# Nanobody recognition of a Clp protease subunit

The target is ATP-dependent Clp protease proteolytic subunit 2 from Borreliella burgdorferi.

Target sequence: MTGKEDNDACVLHDKSLKLVLKSRSIVIAGEITKDVSRLFQEKILLLEALDFKKPIFVYIDSEGGDIDAGFAIFNMIRFVKPKVFTVGVGLVASAAALIFLAAKLENRFSLPFARYLLHQPLSGFKGVATDIEIYTNELNKVKKELNNIISKETGQKISKIEKDTDRDFWLDSSAAKKYGLVFEVVETKYQLEEFISA

Starting nanobody, numbered sequentially along the chain: QVQLQESGGGLVQAGGSLRLSCAASAAISSFLLMGWYRQAPGKERAAAAAALRDGWTEAADSVKGRFTISRDNAKNTVYLQMNSLKPEDTAVYYCAAYSTSGGFKQYWGQGTQVTVSS

In silico complex, binder last:
Amino acid sequence: MTGKEDNDACVLHDKSLKLVLKSRSIVIAGEITKDVSRLFQEKILLLEALDFKKPIFVYIDSEGGDIDAGFAIFNMIRFVKPKVFTVGVGLVASAAALIFLAAKLENRFSLPFARYLLHQPLSGFKGVATDIEIYTNELNKVKKELNNIISKETGQKISKIEKDTDRDFWLDSSAAKKYGLVFEVVETKYQLEEFISA
Amino acid sequence: QVQLQESGGGLVQAGGSLRLSCAASAAISSFLLMGWYRQAPGKERAAAAAALRDGWTEAADSVKGRFTISRDNAKNTVYLQMNSLKPEDTAVYYCAAYSTSGGFKQYWGQGTQVTVSS
Repeated sequence: MTGKEDNDACVLHDKSLKLVLKSRSIVIAGEITKDVSRLFQEKILLLEALDFKKPIFVYIDSEGGDIDAGFAIFNMIRFVKPKVFTVGVGLVASAAALIFLAAKLENRFSLPFARYLLHQPLSGFKGVATDIEIYTNELNKVKKELNNIISKETGQKISKIEKDTDRDFWLDSSAAKKYGLVFEVVETKYQLEEFISA
Repeated sequence: QVQLQESGGGLVQAGGSLRLSCAASAAISSFLLMGWYRQAPGKERAAAAAALRDGWTEAADSVKGRFTISRDNAKNTVYLQMNSLKPEDTAVYYCAAYSTSGGFKQYWGQGTQVTVSS
């Protein structure tokens, strides 16, 4: 069967792979899908294999998507040995905001015109009526986990997070800094590099 | 079930050369990345050199210009040519291979000792 070779070939046919490996930078753009998550996991593991001490950069411009794919990326960022910086570039929404929060505060940066959206996960349910109850309970657990992560990583009280995420809650880069999402707003790569060289 | 076997280690005087070999039980063209890693006593294991399947290579800053990774697909063997050896190059050298066939999989050899005497 060619399925194994197809997966391996997909990573090698990613023409940005050599640039990713050389720059140690991964871009998350557009919808977060299971395929995006798989490619991210392969890239970050290769970066670790090449050098487990030099930092890795994750640039985020995404509306979010599959929450399980988002958690997989979040977990991998925290799992690998190299320090990982997350940088908000454009839109950082929903599951993408979760991924952004995988880095510690001092490792979270924003470009000036990035925008941040916190809101609750929404789910379309597929299945029979008893499956609806099971999935509703699981969705509530995921919502609680997300709110706990946001509270812990921003320092905001859980009750405030629950209120803010009840509906769409938009922050520009300066507001995101004040909220505790973003450590610092940087305009150039030189500025970012000055923070990480300390 | 991939097996990697290193050879070519040993004792060498500073300034000398060694060539390490890593024989694989499967076609090395099937691996996305192959590399050489080293661990000195009391230190963490660190990458020395790595090669993608398509021939792209990278060496760590501490060995760049002295160590060269290469592959021989016909022999299923990856080499590390080590020149201008220094005592700080003393370590156990491990071959590693990375595949995405059947999920991401990492394979390690058992290691070969390189000792560089002053």

Every structure and outcome here is computed, and none is measured.

## 1. Tyr98→Leu

Tyr98, in the binder's CDR3 loop, rests against target Ala49. Think of Tyr98→Leu as a roughly neutral mutation for predicted binding. The nanobody adopts a different pose, with Leu98 meeting target Tyr135 and Thr136, so the tie does not show that leucine can do tyrosine's job at the original site. The starting design is retained.

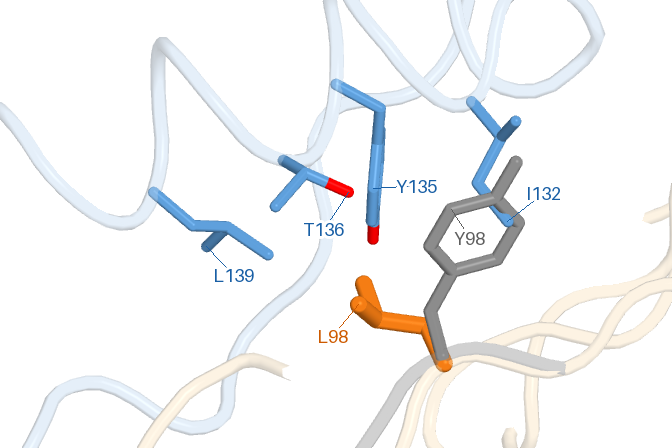
Tyr98→Leu with the old binder superimposed on the new pose, showing the old side chain in gray, the new in orange, and target Ile132, Tyr135, Thr136 and Leu139 in blue. Only one of the repeated predictions is pictured each time, with dashes for its possible hydrogen bonds; the discussion ignores those that don't recur across predictions.

## 2. Leu52→Glu

Binder Leu52, in CDR2, lies against Lys18 and Leu21 on a target helix. The predicted effect of Leu52→Glu on binding is unfavorable. No reliable pose emerges. Although glutamate could in principle pair with the lysine, it probably makes a poor partner for the hydrocarbon of Leu21 and the Lys18 stem. Leucine stays.

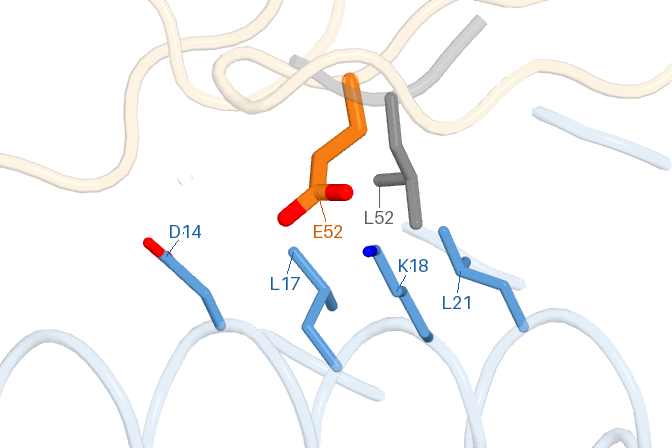
Leu52→Glu beside target Asp14, Leu17, Lys18 and Leu21.

## 3. Leu33→Arg

In CDR1, binder Leu33 makes a nonpolar contact with target Leu46. Binding after Leu33→Arg is expected to be weaker. The mutant cannot be placed with confidence, plausibly because a long, charged side chain is costly to strip of water against a leucine surface. The mutation is dropped.

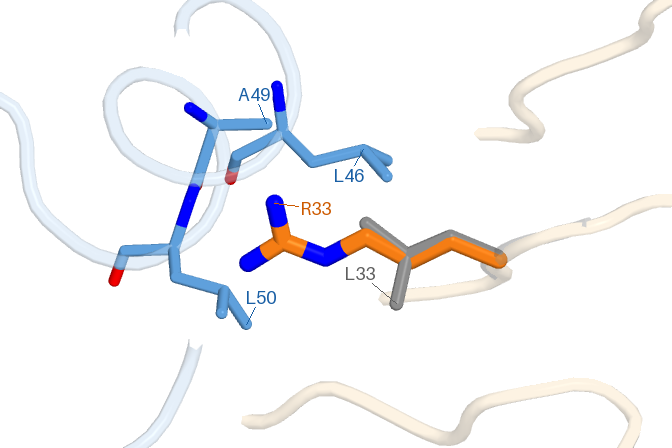
Leu33→Arg overlaid on the earlier design's pose, with target Leu46, Ala49 and Leu50.

## 4. Leu52→Ile

Leu52→Ile moves the branch point of the binder side chain that touches target Lys18 and Leu21. Modelled binding rises, and this mutant becomes the best design so far.

Ile52 meets target Leu17 and Lys18, while its neighbor Arg53 gains contact and a salt bridge with target Asp14. Binder Leu32, Glu44 and Ala47 lose touch with target Leu46, Phe52 and Leu50, respectively. Branching nearer the backbone may seat CDR2 well enough to outweigh those losses.

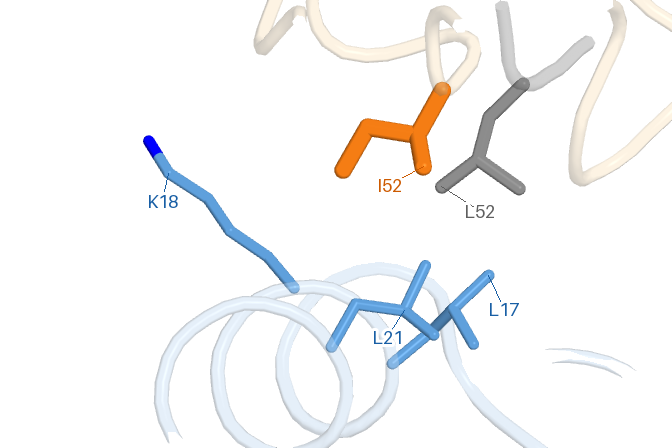
Leu52→Ile beside target Leu17, Lys18 and Leu21.

## 5. Ile52→Val

Ile52→Val keeps that branching but removes one carbon from the binder's contact with target Leu17 and Lys18. Think of it as a large downgrade to predicted binding. The complex has no dependable geometry. Valine may simply fall short of a helix that both leucine and isoleucine can reach, and Ile52 is kept.

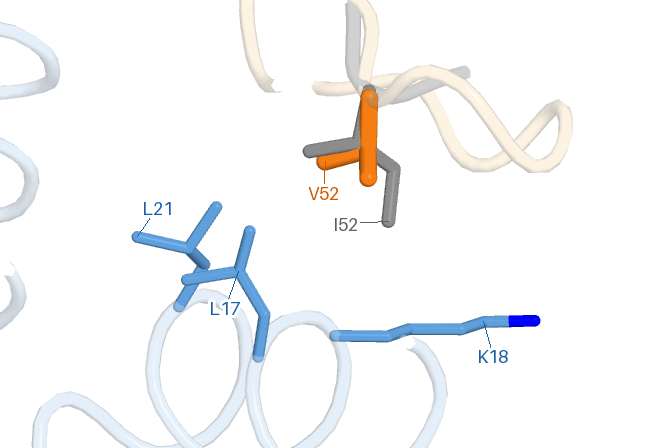
Ile52→Val beside target Leu17, Lys18 and Leu21.

## 6. Leu33→Ser

Leu33→Ser puts a small polar group where the binder touches target Leu46. Its computed effect on binding is strongly unfavorable, so Leu33 remains. No convincing pose is found. Since both a large charged residue and a small polar one fare poorly, the position probably needs nonpolar bulk.

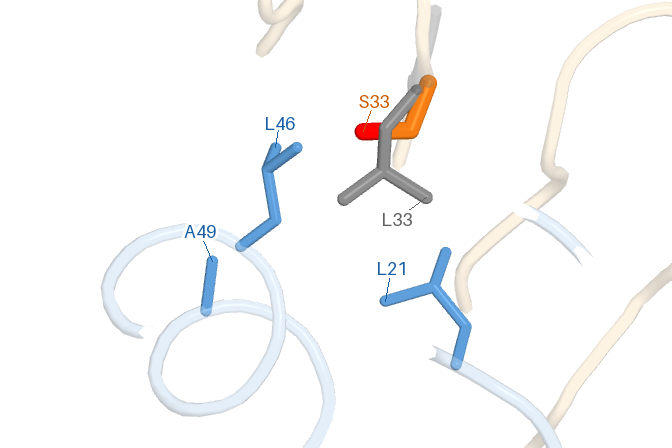
Leu33→Ser overlaid on the earlier design's pose, with target Leu21, Leu46 and Ala49.

## 7. Glu58→Lys

Binder Glu58, in CDR2, pairs with target Lys22 in the starting design but lies against target Leu50 in the best design so far. Binding after Glu58→Lys is predicted to be much weaker, and the mutation is discarded. The mutant's placement is uncertain. A likely difficulty is the arrival of positive charge near target Lys22 and Lys54.

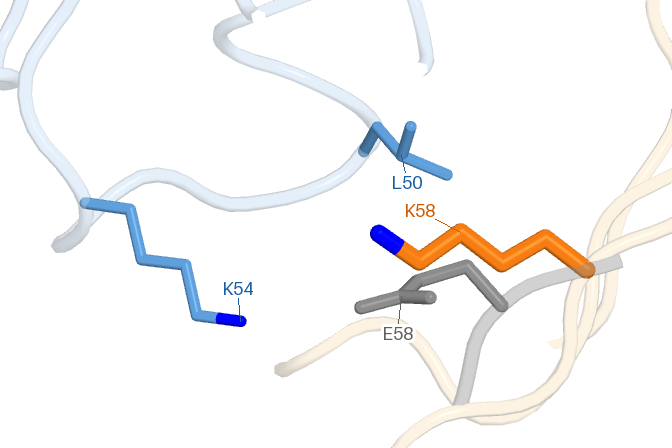
Glu58→Lys beside target Leu50 and Lys54.

## 8. Trp56→Thr

Trp56, in the binder's CDR2, spans two target helices, touching Lys18, Leu21 and Lys22 on one and Leu50 on the other. With Trp56→Thr, modelled binding drops sharply. No trustworthy arrangement results. Threonine presumably cannot replace the broad indole face that covers both leucines and lysine stems, and tryptophan stays.

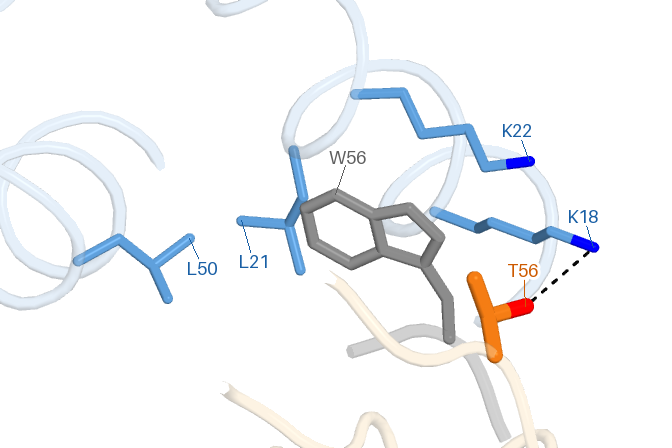
Trp56→Thr among target Lys18, Leu21, Lys22 and Leu50.

## 9. Asp54→His

Binder Asp54, also in CDR2, only grazes target Lys18. Asp54→His amounts to a major downgrade in expected binding and is set aside. The pose is unresolved, and so faint an original contact does not explain the loss. Aspartate may contribute through longer-range attraction to the lysine or by shaping its own loop.

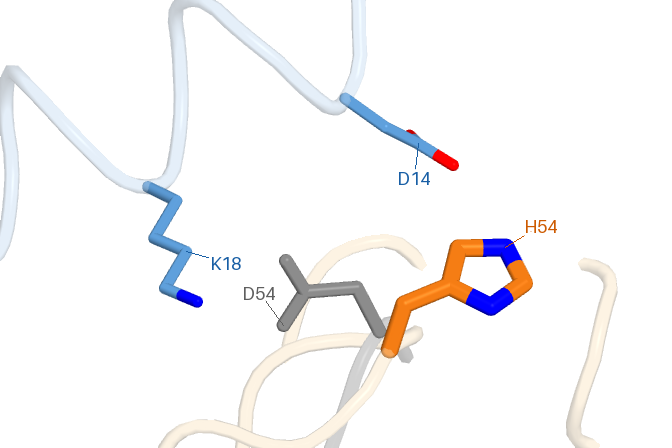
Asp54→His overlaid on the earlier design's pose, with target Asp14 and Lys18.

## 10. Glu58→Phe

Glu58→Phe exchanges the binder's acidic side chain beside target Leu50 for an aromatic one. The predicted effect on binding is strongly favorable, and Phe58 joins Ile52 in the best design so far.

Phe58 keeps the Leu50 contact, and two framework contacts return: binder Glu44 with target Phe52, and binder Ala47 with target Leu50. A nonpolar ring probably suits this leucine better than a charge of either sign, and may help the framework settle against the target.

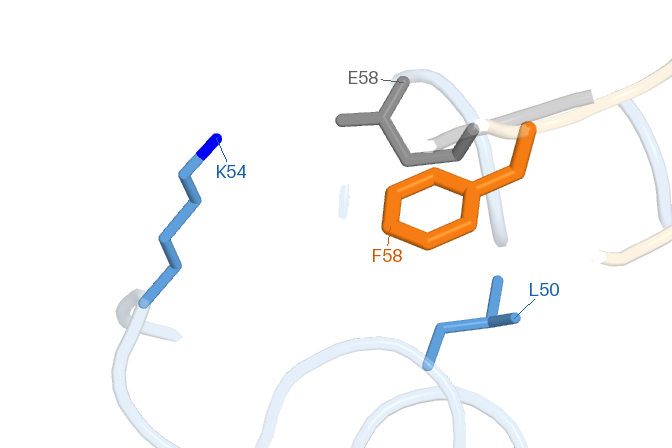
Glu58→Phe beside target Leu50 and Lys54.

## 11. Trp56→Tyr

Trp56→Tyr places a smaller aromatic where the binder covers target Lys18, Leu21, Lys22 and Leu50. Computed binding is weaker afterward, so Trp56 is retained. Tyr56 reaches only Lys18. Together with the threonine mutant, this suggests that the site needs a ring system wide enough to bridge the helices.

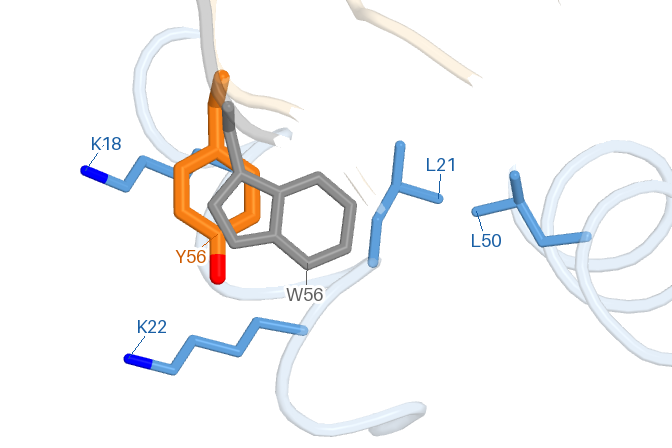
Trp56→Tyr among target Lys18, Leu21, Lys22 and Leu50.

## 12. Leu32→Val

Binder Leu32, in CDR1, touches Leu12 in a target loop. With Leu32→Val, predicted binding rises, and the mutation is added to the best design so far. Val32 leaves Leu12 for target Leu17 and Leu46. The compact side chain seems to fit between these helical leucines, which may offer a firmer seat than the loop.

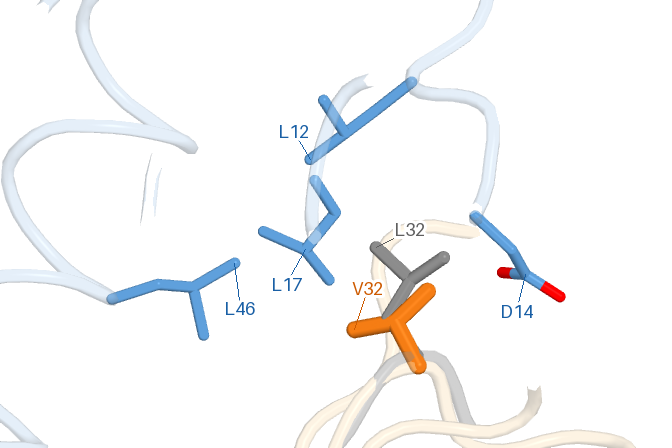
Leu32→Val among target Leu12, Asp14, Leu17 and Leu46.

## 13. Ile52→Leu

Ile52→Leu restores the binder's original residue at the contact with target Leu17 and Lys18, now alongside Val32 and Phe58. Think of the reversion as a downgrade to modelled binding; Ile52 stays.

Leu52 keeps both partners and adds target Leu21, while binder Asp54 gains a salt bridge to target Lys18. These added contacts do not account for the result. Isoleucine's advantage in both backgrounds suggests a preference for its shape.

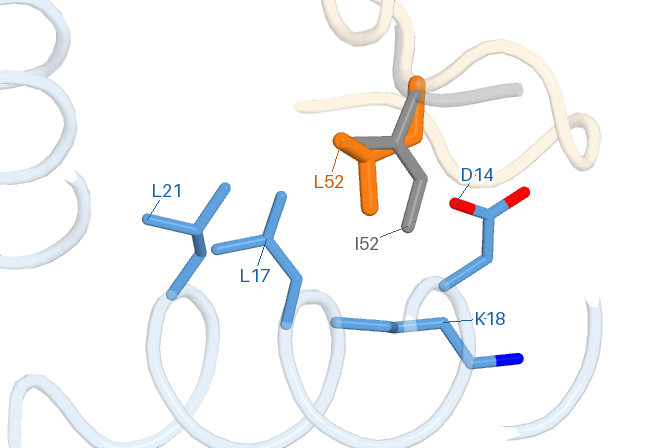
Ile52→Leu beside target Asp14, Leu17, Lys18 and Leu21.

## 14. Leu33→Ile

Binder Leu33 now sits against target Leu46 and Leu50. The expected effect of Leu33→Ile on binding is unfavorable, and leucine is kept.

Ile33 holds Leu46 but trades Leu50 for target Leu21. Binder Asp54 gains contact with target Asp14, whereas binder Ile52 and Phe104 lose target Leu17 and Glu42, respectively. The altered branching appears to disturb the fit of the other loops.

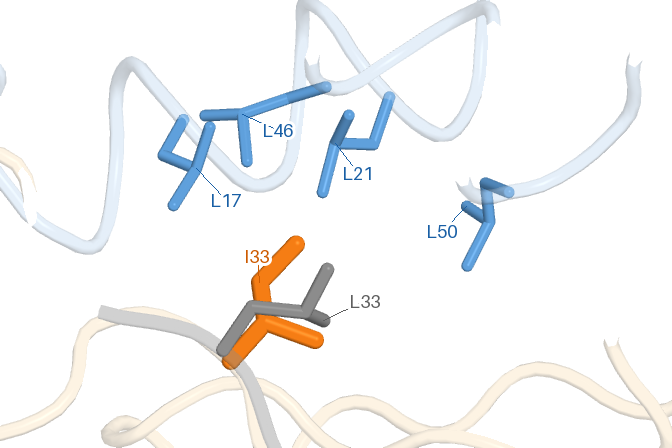
Leu33→Ile among target Leu17, Leu21, Leu46 and Leu50.

## 15. Asp54→Arg

Binder Asp54 is in only marginal contact with target Asp14 and Lys18. Binding after Asp54→Arg is predicted to be far weaker, so aspartate remains. Arg54 lies against Asp14 and forms a salt bridge with it, which leaves the decline unexplained. Like histidine, arginine adds bulk and removes a negative charge near Lys18, and either change could be responsible.

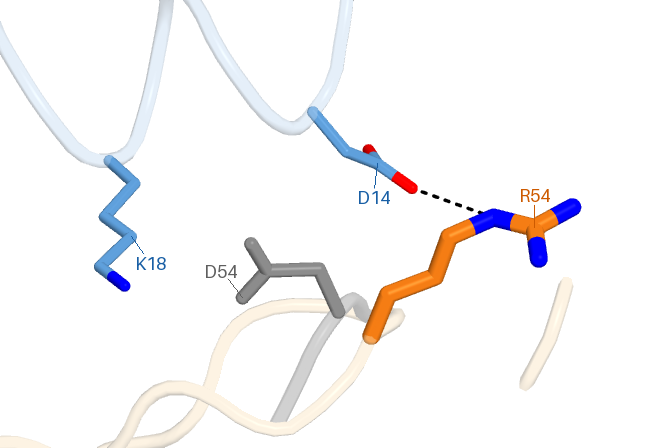
Asp54→Arg beside target Asp14 and Lys18.

## What the target wants from a binder

The best design overall carries Leu32→Val, Leu52→Ile and Glu58→Phe, and its predicted binding is far better than that of the starting nanobody.

Final sequence: QVQLQESGGGLVQAGGSLRLSCAASAAISSFVLMGWYRQAPGKERAAAAAAIRDGWTFAADSVKGRFTISRDNAKNTVYLQMNSLKPEDTAVYYCAAYSTSGGFKQYWGQGTQVTVSS

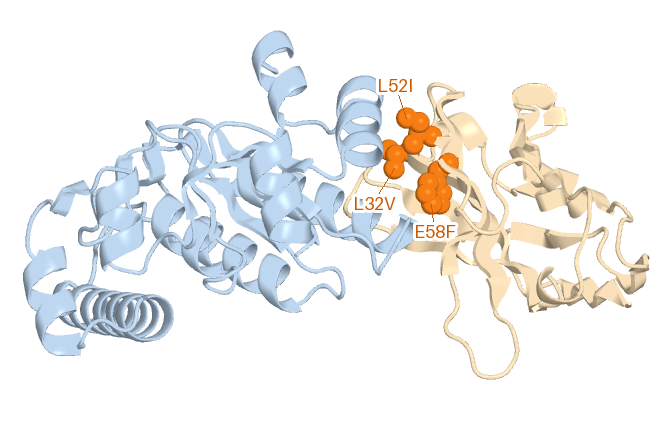
The whole final complex, with the target pale blue, the binder pale orange, and the Val32, Ile52 and Phe58 side chains as orange spheres.

The predictions favor a closely fitted nonpolar surface over the target's helical Leu17, Leu21, Leu46 and Leu50. On the binder, this means compact valine at 32, leucine at 33, isoleucine at 52, broad tryptophan at 56 and phenylalanine at 58. Shape matters even between isomers, since positions 33 and 52 have opposite preferences for leucine and isoleucine.

Around this center, binder Arg53, Glu44 and Asp61 form modelled salt bridges with target Asp14, Lys81 and Lys54, respectively. Binder Tyr37 hydrogen-bonds to the backbone of target Ala49, and CDR3 residues Tyr98, Thr100 and Phe104 line the target helix from Glu42 to Ala49. Of these binder residues only Tyr98 is mutated, inconclusively, so their individual importance remains open.

The predictions disfavor arginine or serine at binder position 33, negative charge or a shorter side chain at 52, smaller residues at 56 and positive charge at 58. They also favor keeping the small, acidic Asp54 despite its slight contact. An extra contact or salt bridge does not by itself improve predicted binding.